Tuning a nanobody against a Polaromonas acetyltransferase

A surface where helices meet proline-rich loops is an awkward thing to bind. Its nonpolar side chains lie among charged groups and exposed backbone, so a binder that covers them must also compensate the polar atoms it strips of water. That is the problem here, on an acetyltransferase (a ribosomal protein N-acetylase) from an unclassified Polaromonas.

The target sequence is: MDSRSAPSPSFLPPSLRAPEAADYLALGGWVRDADTCLRWAGPKLKYPFKPARLSRLLAEPGANSFVMSRGPAAPALGFGQFWVRDPGVAHLARIILAPTARGQGLGTTLCELLMAEATHAVGASAFTLRVYRDNDPALAIYERLGFAVVPDLSDARVFAMRKQA

The starting nanobody is: QWQLVESGGGLVQAGGSLRLSCTASGFTVSDYYTGWYRQTAGNEREWVAFIYLSGDAFYADSVKGRFTISRDNAKNTVYLQMNSLKPEDTAVYYCAAVDPSRYYYYEEPYYWGQGTPVTVSS

The predicted pose of the binder on its target:
Amino acid sequence: MDSRSAPSPSFLPPSLRAPEAADYLALGGWVRDADTCLRWAGPKLKYPFKPARLSRLLAEPGANSFVMSRGPAAPALGFGQFWVRDPGVAHLARIILAPTARGQGLGTTLCELLMAEATHAVGASAFTLRVYRDNDPALAIYERLGFAVVPDLSDARVFAMRKQA
Amino acid sequence: QWQLVESGGGLVQAGGSLRLSCTASGFTVSDYYTGWYRQTAGNEREWVAFIYLSGDAFYADSVKGRFTISRDNAKNTVYLQMNSLKPEDTAVYYCAAVDPSRYYYYEEPYYWGQGTPVTVSS
Repeated sequence: MDSRSAPSPSFLPPSLRAPEAADYLALGGWVRDADTCLRWAGPKLKYPFKPARLSRLLAEPGANSFVMSRGPAAPALGFGQFWVRDPGVAHLARIILAPTARGQGLGTTLCELLMAEATHAVGASAFTLRVYRDNDPALAIYERLGFAVVPDLSDARVFAMRKQA
Repeated sequence: QWQLVESGGGLVQAGGSLRLSCTASGFTVSDYYTGWYRQTAGNEREWVAFIYLSGDAFYADSVKGRFTISRDNAKNTVYLQMNSLKPEDTAVYYCAAVDPSRYYYYEEPYYWGQGTPVTVSS
């Protein structure tokens, strides 16, 4: 049997792809208020924003942006970024799921896929992220994935977390 | 040498159950994304179930609620529990493994087993 062909694109397992214009329009609809925007993207991205401008607003030097979907033509289920802040260390940020994709274990999958991509693309062997202290669902995901709180880098509102690969 | 070997296929009546096994040798199954695919004559292979390193599992809509993928790391084996089988589930079932560092933009390689045939009769 030939072991080298990819499966047909219908009904594929979740995987990463590059974001396209339609994905940024959809992503704009996932962010419904200023507090959500602040918690997701930080203070530099102001709410409200025009969805058509979102790709530029999220473009920072060195940032790598991805959507998660169930096929190359399938709608985005989630979005996330990583970038290198130290040699061998990838920082995960701006992770969000489509509302219809929440509560299905896809948050864990998105983080796992981003870490695998960072390992492949930039040789990352450790990962960091920041998460609000009151975000119990996200904390549970990150602890399950092997992240641990770094107290010295955390502040009153946010845990800094790190995973060694 | 890397191998995936499926077993557990056979003939079963509609409404019945089967458990397929996929045993890996030459590598550690828990380091790879693994899944089950199936193929009928004259058609392309279709995805059935997939399990990630975290243990989270996902299913094609046609099998959701009836099939369960699981992993036993001590036995280096991935299972597909198939319940409430229908004649439409008749196919050759293949186990596959994917290197997580290469599972990007739906790129190769998928490493495949030889397949195990399943026939569901009315």

All structures and binding effects described here are computed rather than measured. Numbering runs sequentially along each chain, not by an antibody scheme. Each trial makes one swap in the working design, the best nanobody so far, beginning with a sequence that cannot be placed reliably on the target.

The first trial is L53→Y in CDR2, where the leucine has no contacts we can trust. The variant is predicted to bind worse. Its placement is also uncertain, so there is no structural explanation to offer, and the leucine stays.

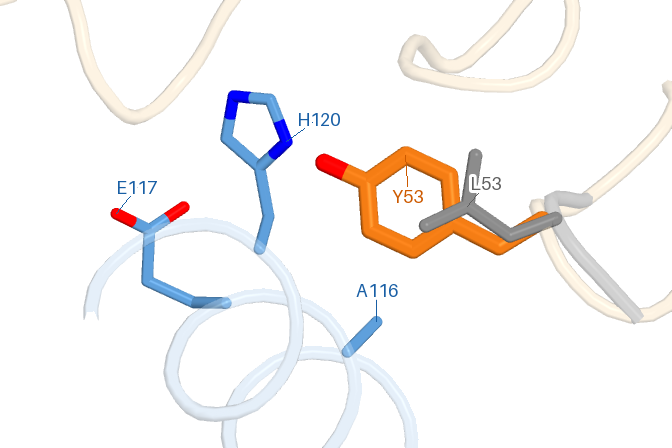
L53→Y near target A116, E117 and H120, with the old binder laid onto the new pose, the old side chain gray, the new one orange and target residues blue. Dashes in these pictures mark polar contacts in a single prediction; some don't hold up in repeat predictions, and the text doesn't count them.

Y33→F removes a hydroxyl in CDR1, again from a residue whose partners are unknown. The swap is computed to be unfavorable. The nanobody still has no settled orientation, leaving the hydroxyl's role open, and the tyrosine is retained.

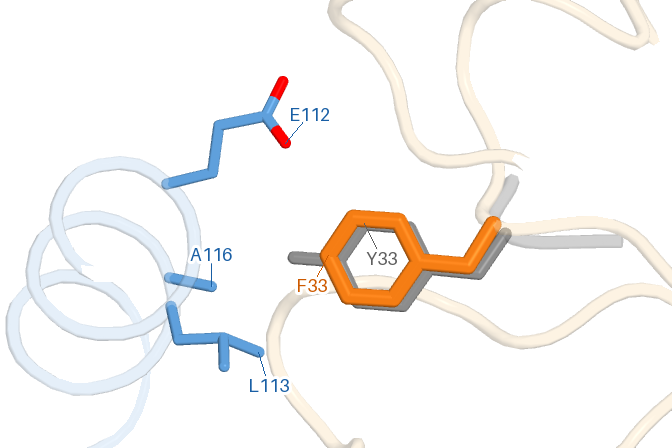
Y33→F with target E112, L113 and A116.

Back in CDR2, D56→N turns an aspartate with no assignable contacts into a neutral amide of similar size. Predicted affinity increases greatly, and this becomes the working design. There is now a credible pose, in which N56 hydrogen bonds to the target's G105 backbone, T109 and R144, and rests against T108. An amide can donate hydrogen bonds where a carboxylate only accepts them, which probably suits this spot. Shedding a negative charge in the neighborhood of target E112 may also help.

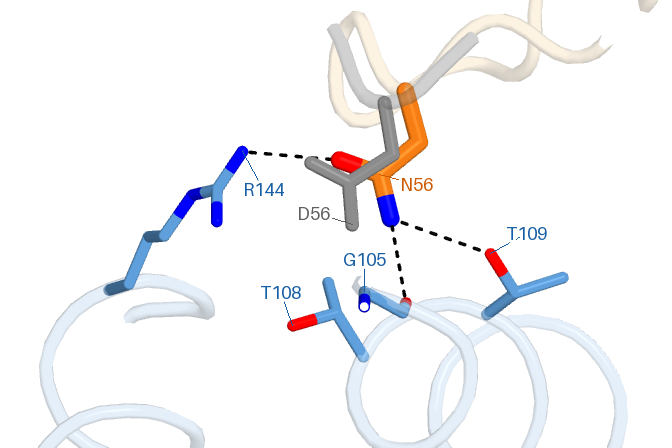
D56→N with target G105, T108, T109 and R144.

F58→M replaces a CDR2 ring that lies against target P14, L106 and T109. The variant is predicted to bind much more weakly and is dropped. With methionine, the pose becomes uncertain again. A flexible chain is presumably a poor substitute for a flat, rigid ring on this patch, even though both are hydrophobic.

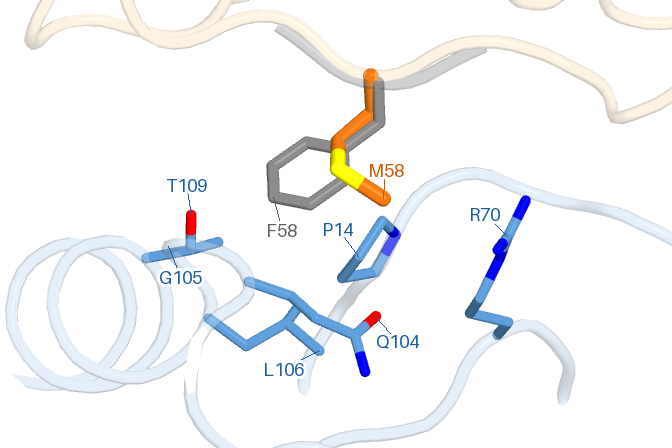
F58→M, laid onto the earlier design's pose, with target P14, R70, L106 and T109.

In CDR3, Y104→G removes a side chain that both packs against target E117 and hydrogen bonds to it. The swap is predicted to be beneficial and is carried forward. The glycine only grazes target S15 and L16, but the nanobody's neighboring Y103 gains packing against target P14. Less bulk and a freer backbone may let the loop settle, repaying the loss of the tyrosine's own contacts.

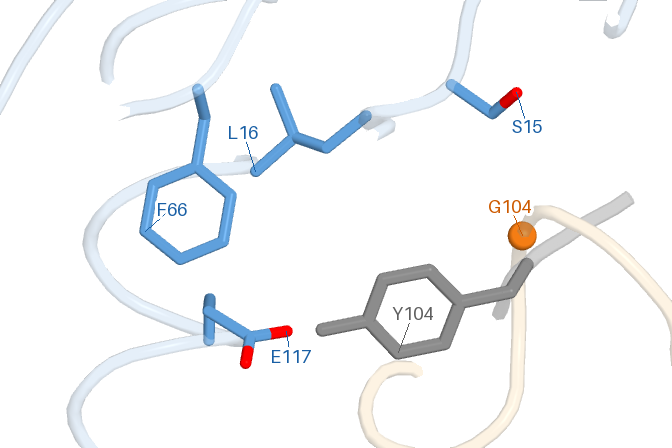
Y104→G with target S15, L16, F66 and E117.

Y106→S shrinks another CDR3 tyrosine, this one without a persistent partner on the target. The variant is predicted to bind more tightly and becomes the working design. Serine makes no lasting contact either, but nanobody Y52 now packs against target E112, and nanobody Y105 hydrogen bonds to target H120. The benefit therefore looks indirect, perhaps a change in how the loops sit.

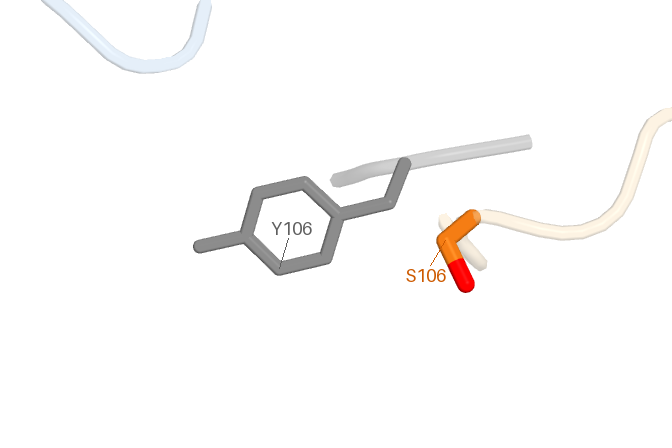
Y106→S, with no target residue near enough to draw.

Y105→F takes the hydroxyl from a CDR3 residue that hydrogen bonds to target E117 and H120 and leans on the histidine. Predicted affinity decreases sharply, and the swap is rejected. The phenylalanine is left packing against E117, while nanobody N56 loses its packing with target T108. In this working design, the ring seems to give up its hydrogen bonds without finding enough in return.

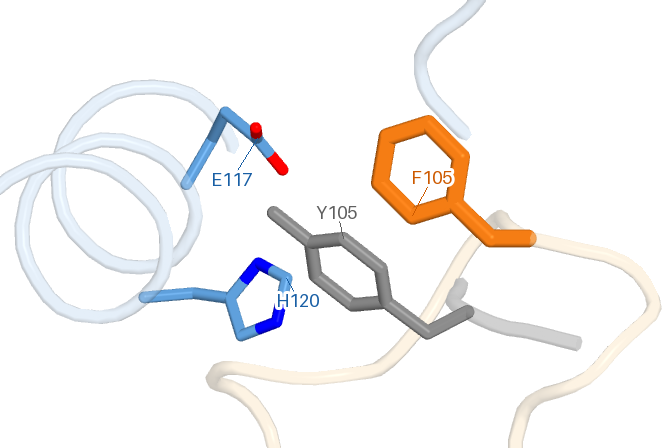
Y105→F with target E117 and H120.

Y103→F makes the same chemical change nearby in CDR3. This tyrosine hydrogen bonds to the backbone of target P13 and P14 and packs against P14, S15 and L113. The swap is predicted to be neutral, so the tyrosine stays. Phenylalanine packs against P13, S15 and L113, and nanobody K64 comes close to the similarly charged target R70. The ring apparently matters more than the hydroxyl, whose bonds may do little beyond repaying its lost hydration.

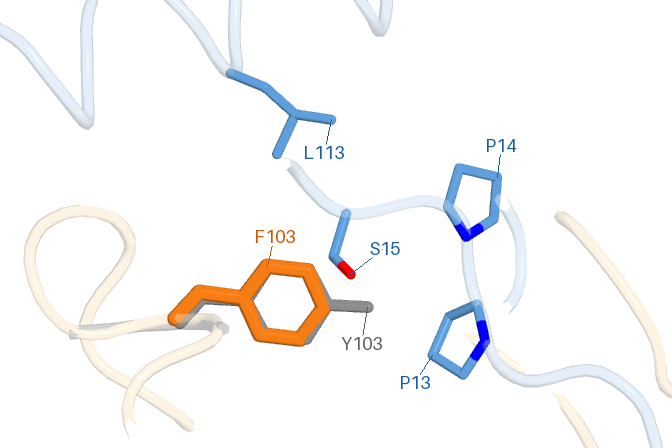
Y103→F with target P13, P14, S15 and L113.

Toward the end of CDR3, P109→D replaces a proline that makes no consistent contact with the target. The change is computed to be favorable and is kept. The aspartate also stays off the interface, yet nanobody Y52 gains packing against target L113, and the backbone of nanobody Y59 hydrogen bonds to target R70. Releasing the proline's constraint or adding a charge could be responsible, and the contacts do not distinguish the two.

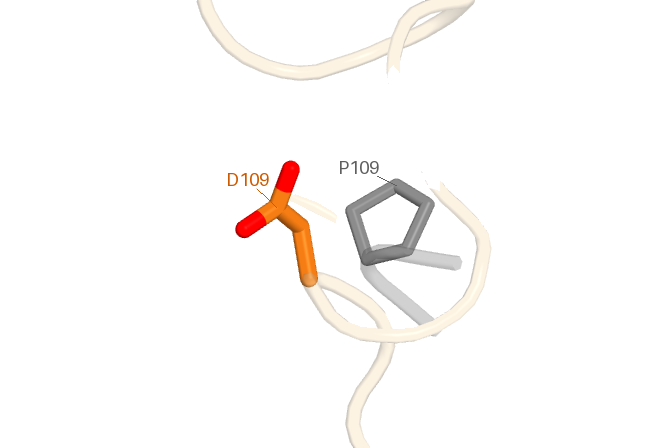
P109→D, with no target residue within drawing range.

S101→L enlarges a CDR3 residue that touches target H120 and hydrogen bonds to it through the nanobody's backbone. Predicted affinity is essentially unchanged, and serine remains. Leucine preserves the backbone bond and packs against target A116 and T119 instead. The useful interaction here probably belongs to the main chain.

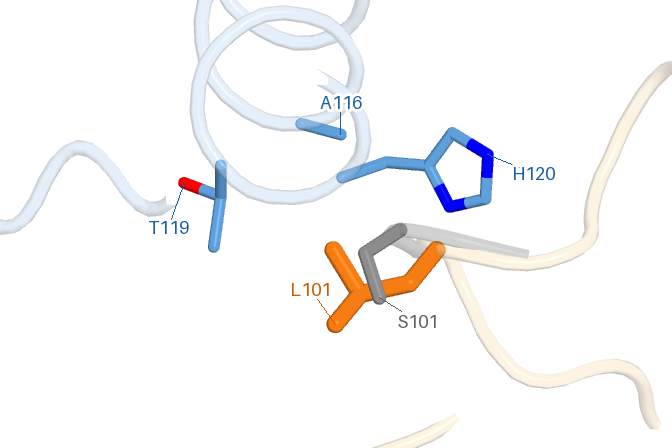
S101→L with target A116, T119 and H120.

Next door, P100→N changes a CDR3 proline that only brushes target A116. The swap is predicted to be strongly deleterious and is discarded. Asparagine actually packs more fully against A116, so the contacts do not explain the loss. The proline may be holding the loop in a useful shape.

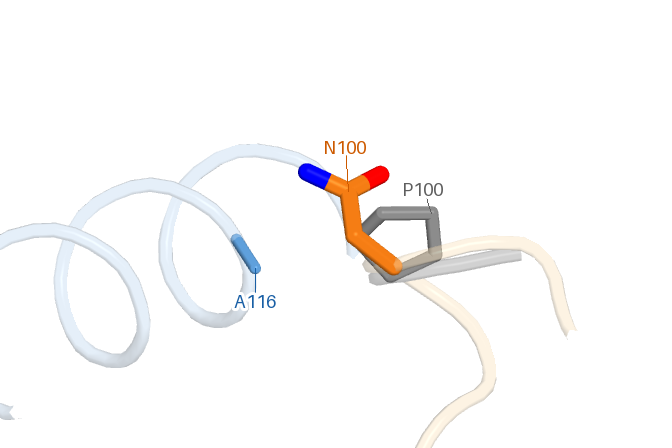
P100→N with target A116.

Y105→F is now tried in the working design that carries D109, where the tyrosine still bonds to target E117 and H120 and lies against H120. The variant is predicted to bind better and is adopted. The ring occupies quite a different place, among target L12, S15, R17, R70, G71 and P72, where broad packing plausibly outweighs the lost hydrogen bonds. Only P109→D separates this trial from the earlier one, which suggests that it lets CDR3 reach this arrangement. A swap's value can reverse when the loop around it changes.

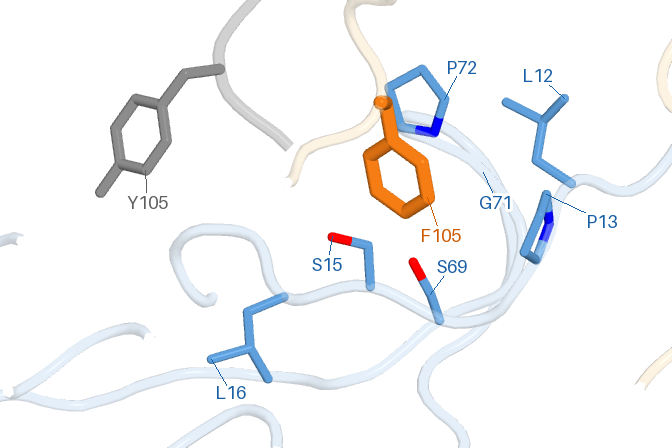
Y105→F, with the old binder laid onto the new pose, near target L12, S15, G71 and P72.

F58→W puts a larger aromatic where the CDR2 phenylalanine meets target P14, L106 and T109. Predicted affinity decreases, so phenylalanine stays. Tryptophan keeps P14 and L106 but trades T109 for R70. Nanobody Y52 also loses its packing with target P14, and nanobody Y59 its backbone bond to target R70. The indole seems to displace its neighbors, and together with the methionine result this points to a patch selective for both size and shape.

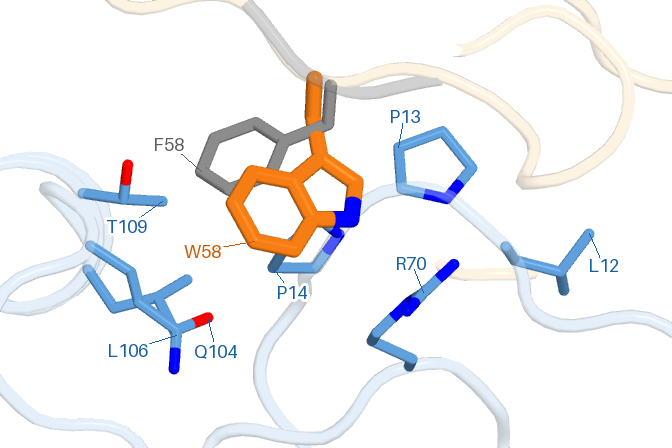
F58→W with target P14, R70, L106 and T109.

Y103→R puts a long, positive side chain in place of the CDR3 ring that contacts target P13, P14, S15 and L113. The variant is predicted to bind far worse and is set aside. Arginine leaves that patch to form a salt bridge with target E117. The backbone bonds from nanobody Y59 to target R70 and from nanobody S101 to target H120 disappear, and nanobody F105 exchanges target L12 for P13. Since phenylalanine is tolerated here, the likely cost is losing a ring that helps seat the whole interface.

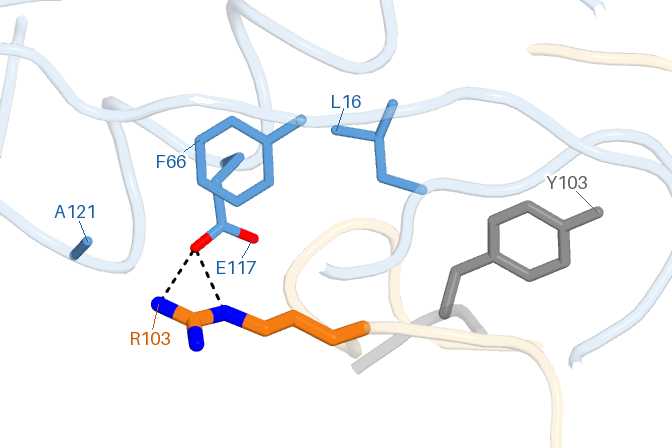
Y103→R, with the old binder laid onto the new pose, near target L16, F66, E117 and A121.

S101→Y returns to the CDR3 serine that sits against target H120 and bonds to it through the main chain. The computed effect is neutral, and the working design is unchanged. Like leucine, tyrosine keeps that bond and reaches target A116 and T119, though nanobody Y59 loses its bond to target R70. This position appears to accept bulk without rewarding it.

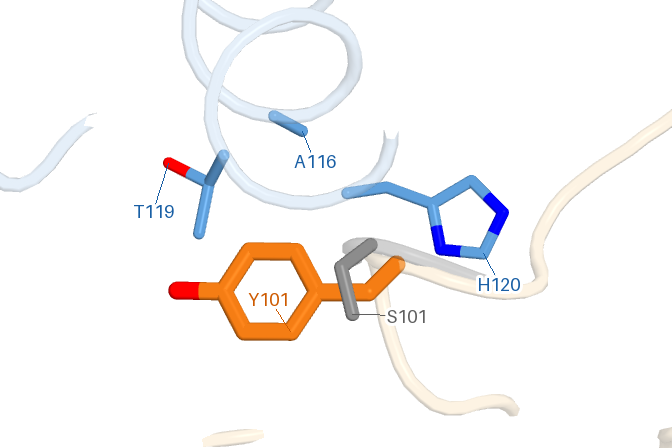
S101→Y with target A116, T119 and H120.

F105→Q substitutes a polar amide for the CDR3 ring lodged among target L12, S15, R17 and the R70 to P72 loop. The swap is computed to be highly unfavorable and is not kept. Glutamine loses that packing and makes only glancing contact with target H120. It seems to reproduce neither the burial of phenylalanine nor the hydrogen bonding of tyrosine.

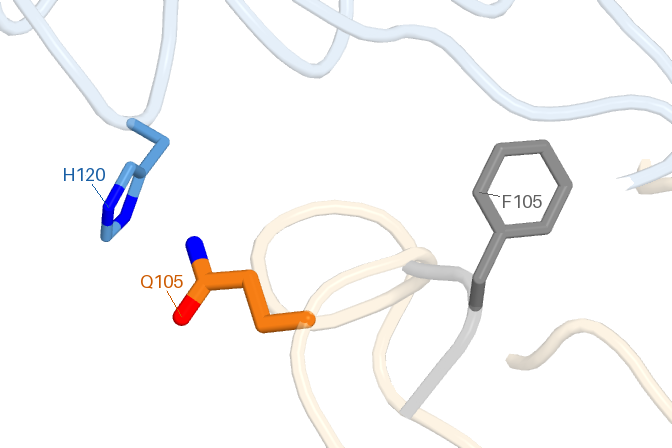
F105→Q, with the old binder laid onto the new pose, near target H120.

The best design overall carries D56→N/Y104→G/Y105→F/Y106→S/P109→D. It is predicted to bind far more tightly than the starting nanobody, and its interface is modelled with confidence.

Its sequence is: QWQLVESGGGLVQAGGSLRLSCTASGFTVSDYYTGWYRQTAGNEREWVAFIYLSGNAFYADSVKGRFTISRDNAKNTVYLQMNSLKPEDTAVYYCAAVDPSRYGFSEEDYYWGQGTPVTVSS

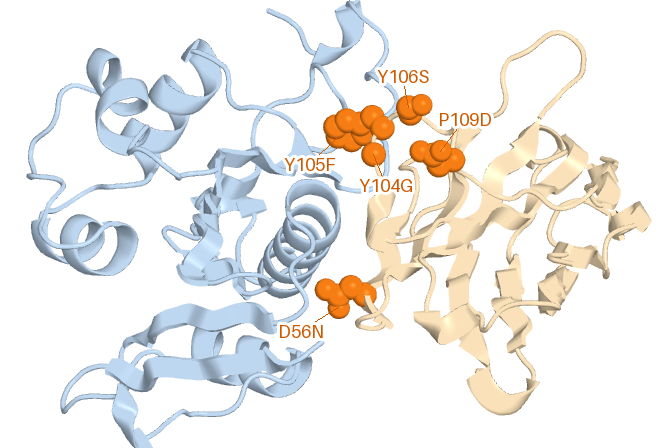
The final complex, with the target pale blue, the nanobody pale orange and the side chains that differ from the start as orange spheres.

The predictions favor a binder that gathers aromatic rings around the target's F11 to S15 stretch and the surfaces beside it. Nanobody position 58 does best with phenylalanine, position 103 takes tyrosine or phenylalanine, and position 105 prefers phenylalanine with D109 present but tyrosine with P109. In the final model, nanobody W47, F50 and Y52 pack along the same stretch and Y33 lies against target L113, although no swap tests these contacts in a reliable pose.

Among the polar contacts, the models favor a neutral amide at nanobody position 56, facing target G105 and T109. Nanobody L53 and S54 hydrogen bond to target E112 through their backbones, and position 101 does the same with target H120, whether it is serine, leucine or tyrosine. CDR3 fares best with proline at 100, small residues at 104 and 106, and aspartate at 109, probably for reasons of loop shape. The choices to avoid, by these predictions, are an acid at 56, a flexible or oversized side chain at 58, loss of the proline at 100, and a flexible polar side chain in place of the ring at 103 or 105, even one that offers a salt bridge.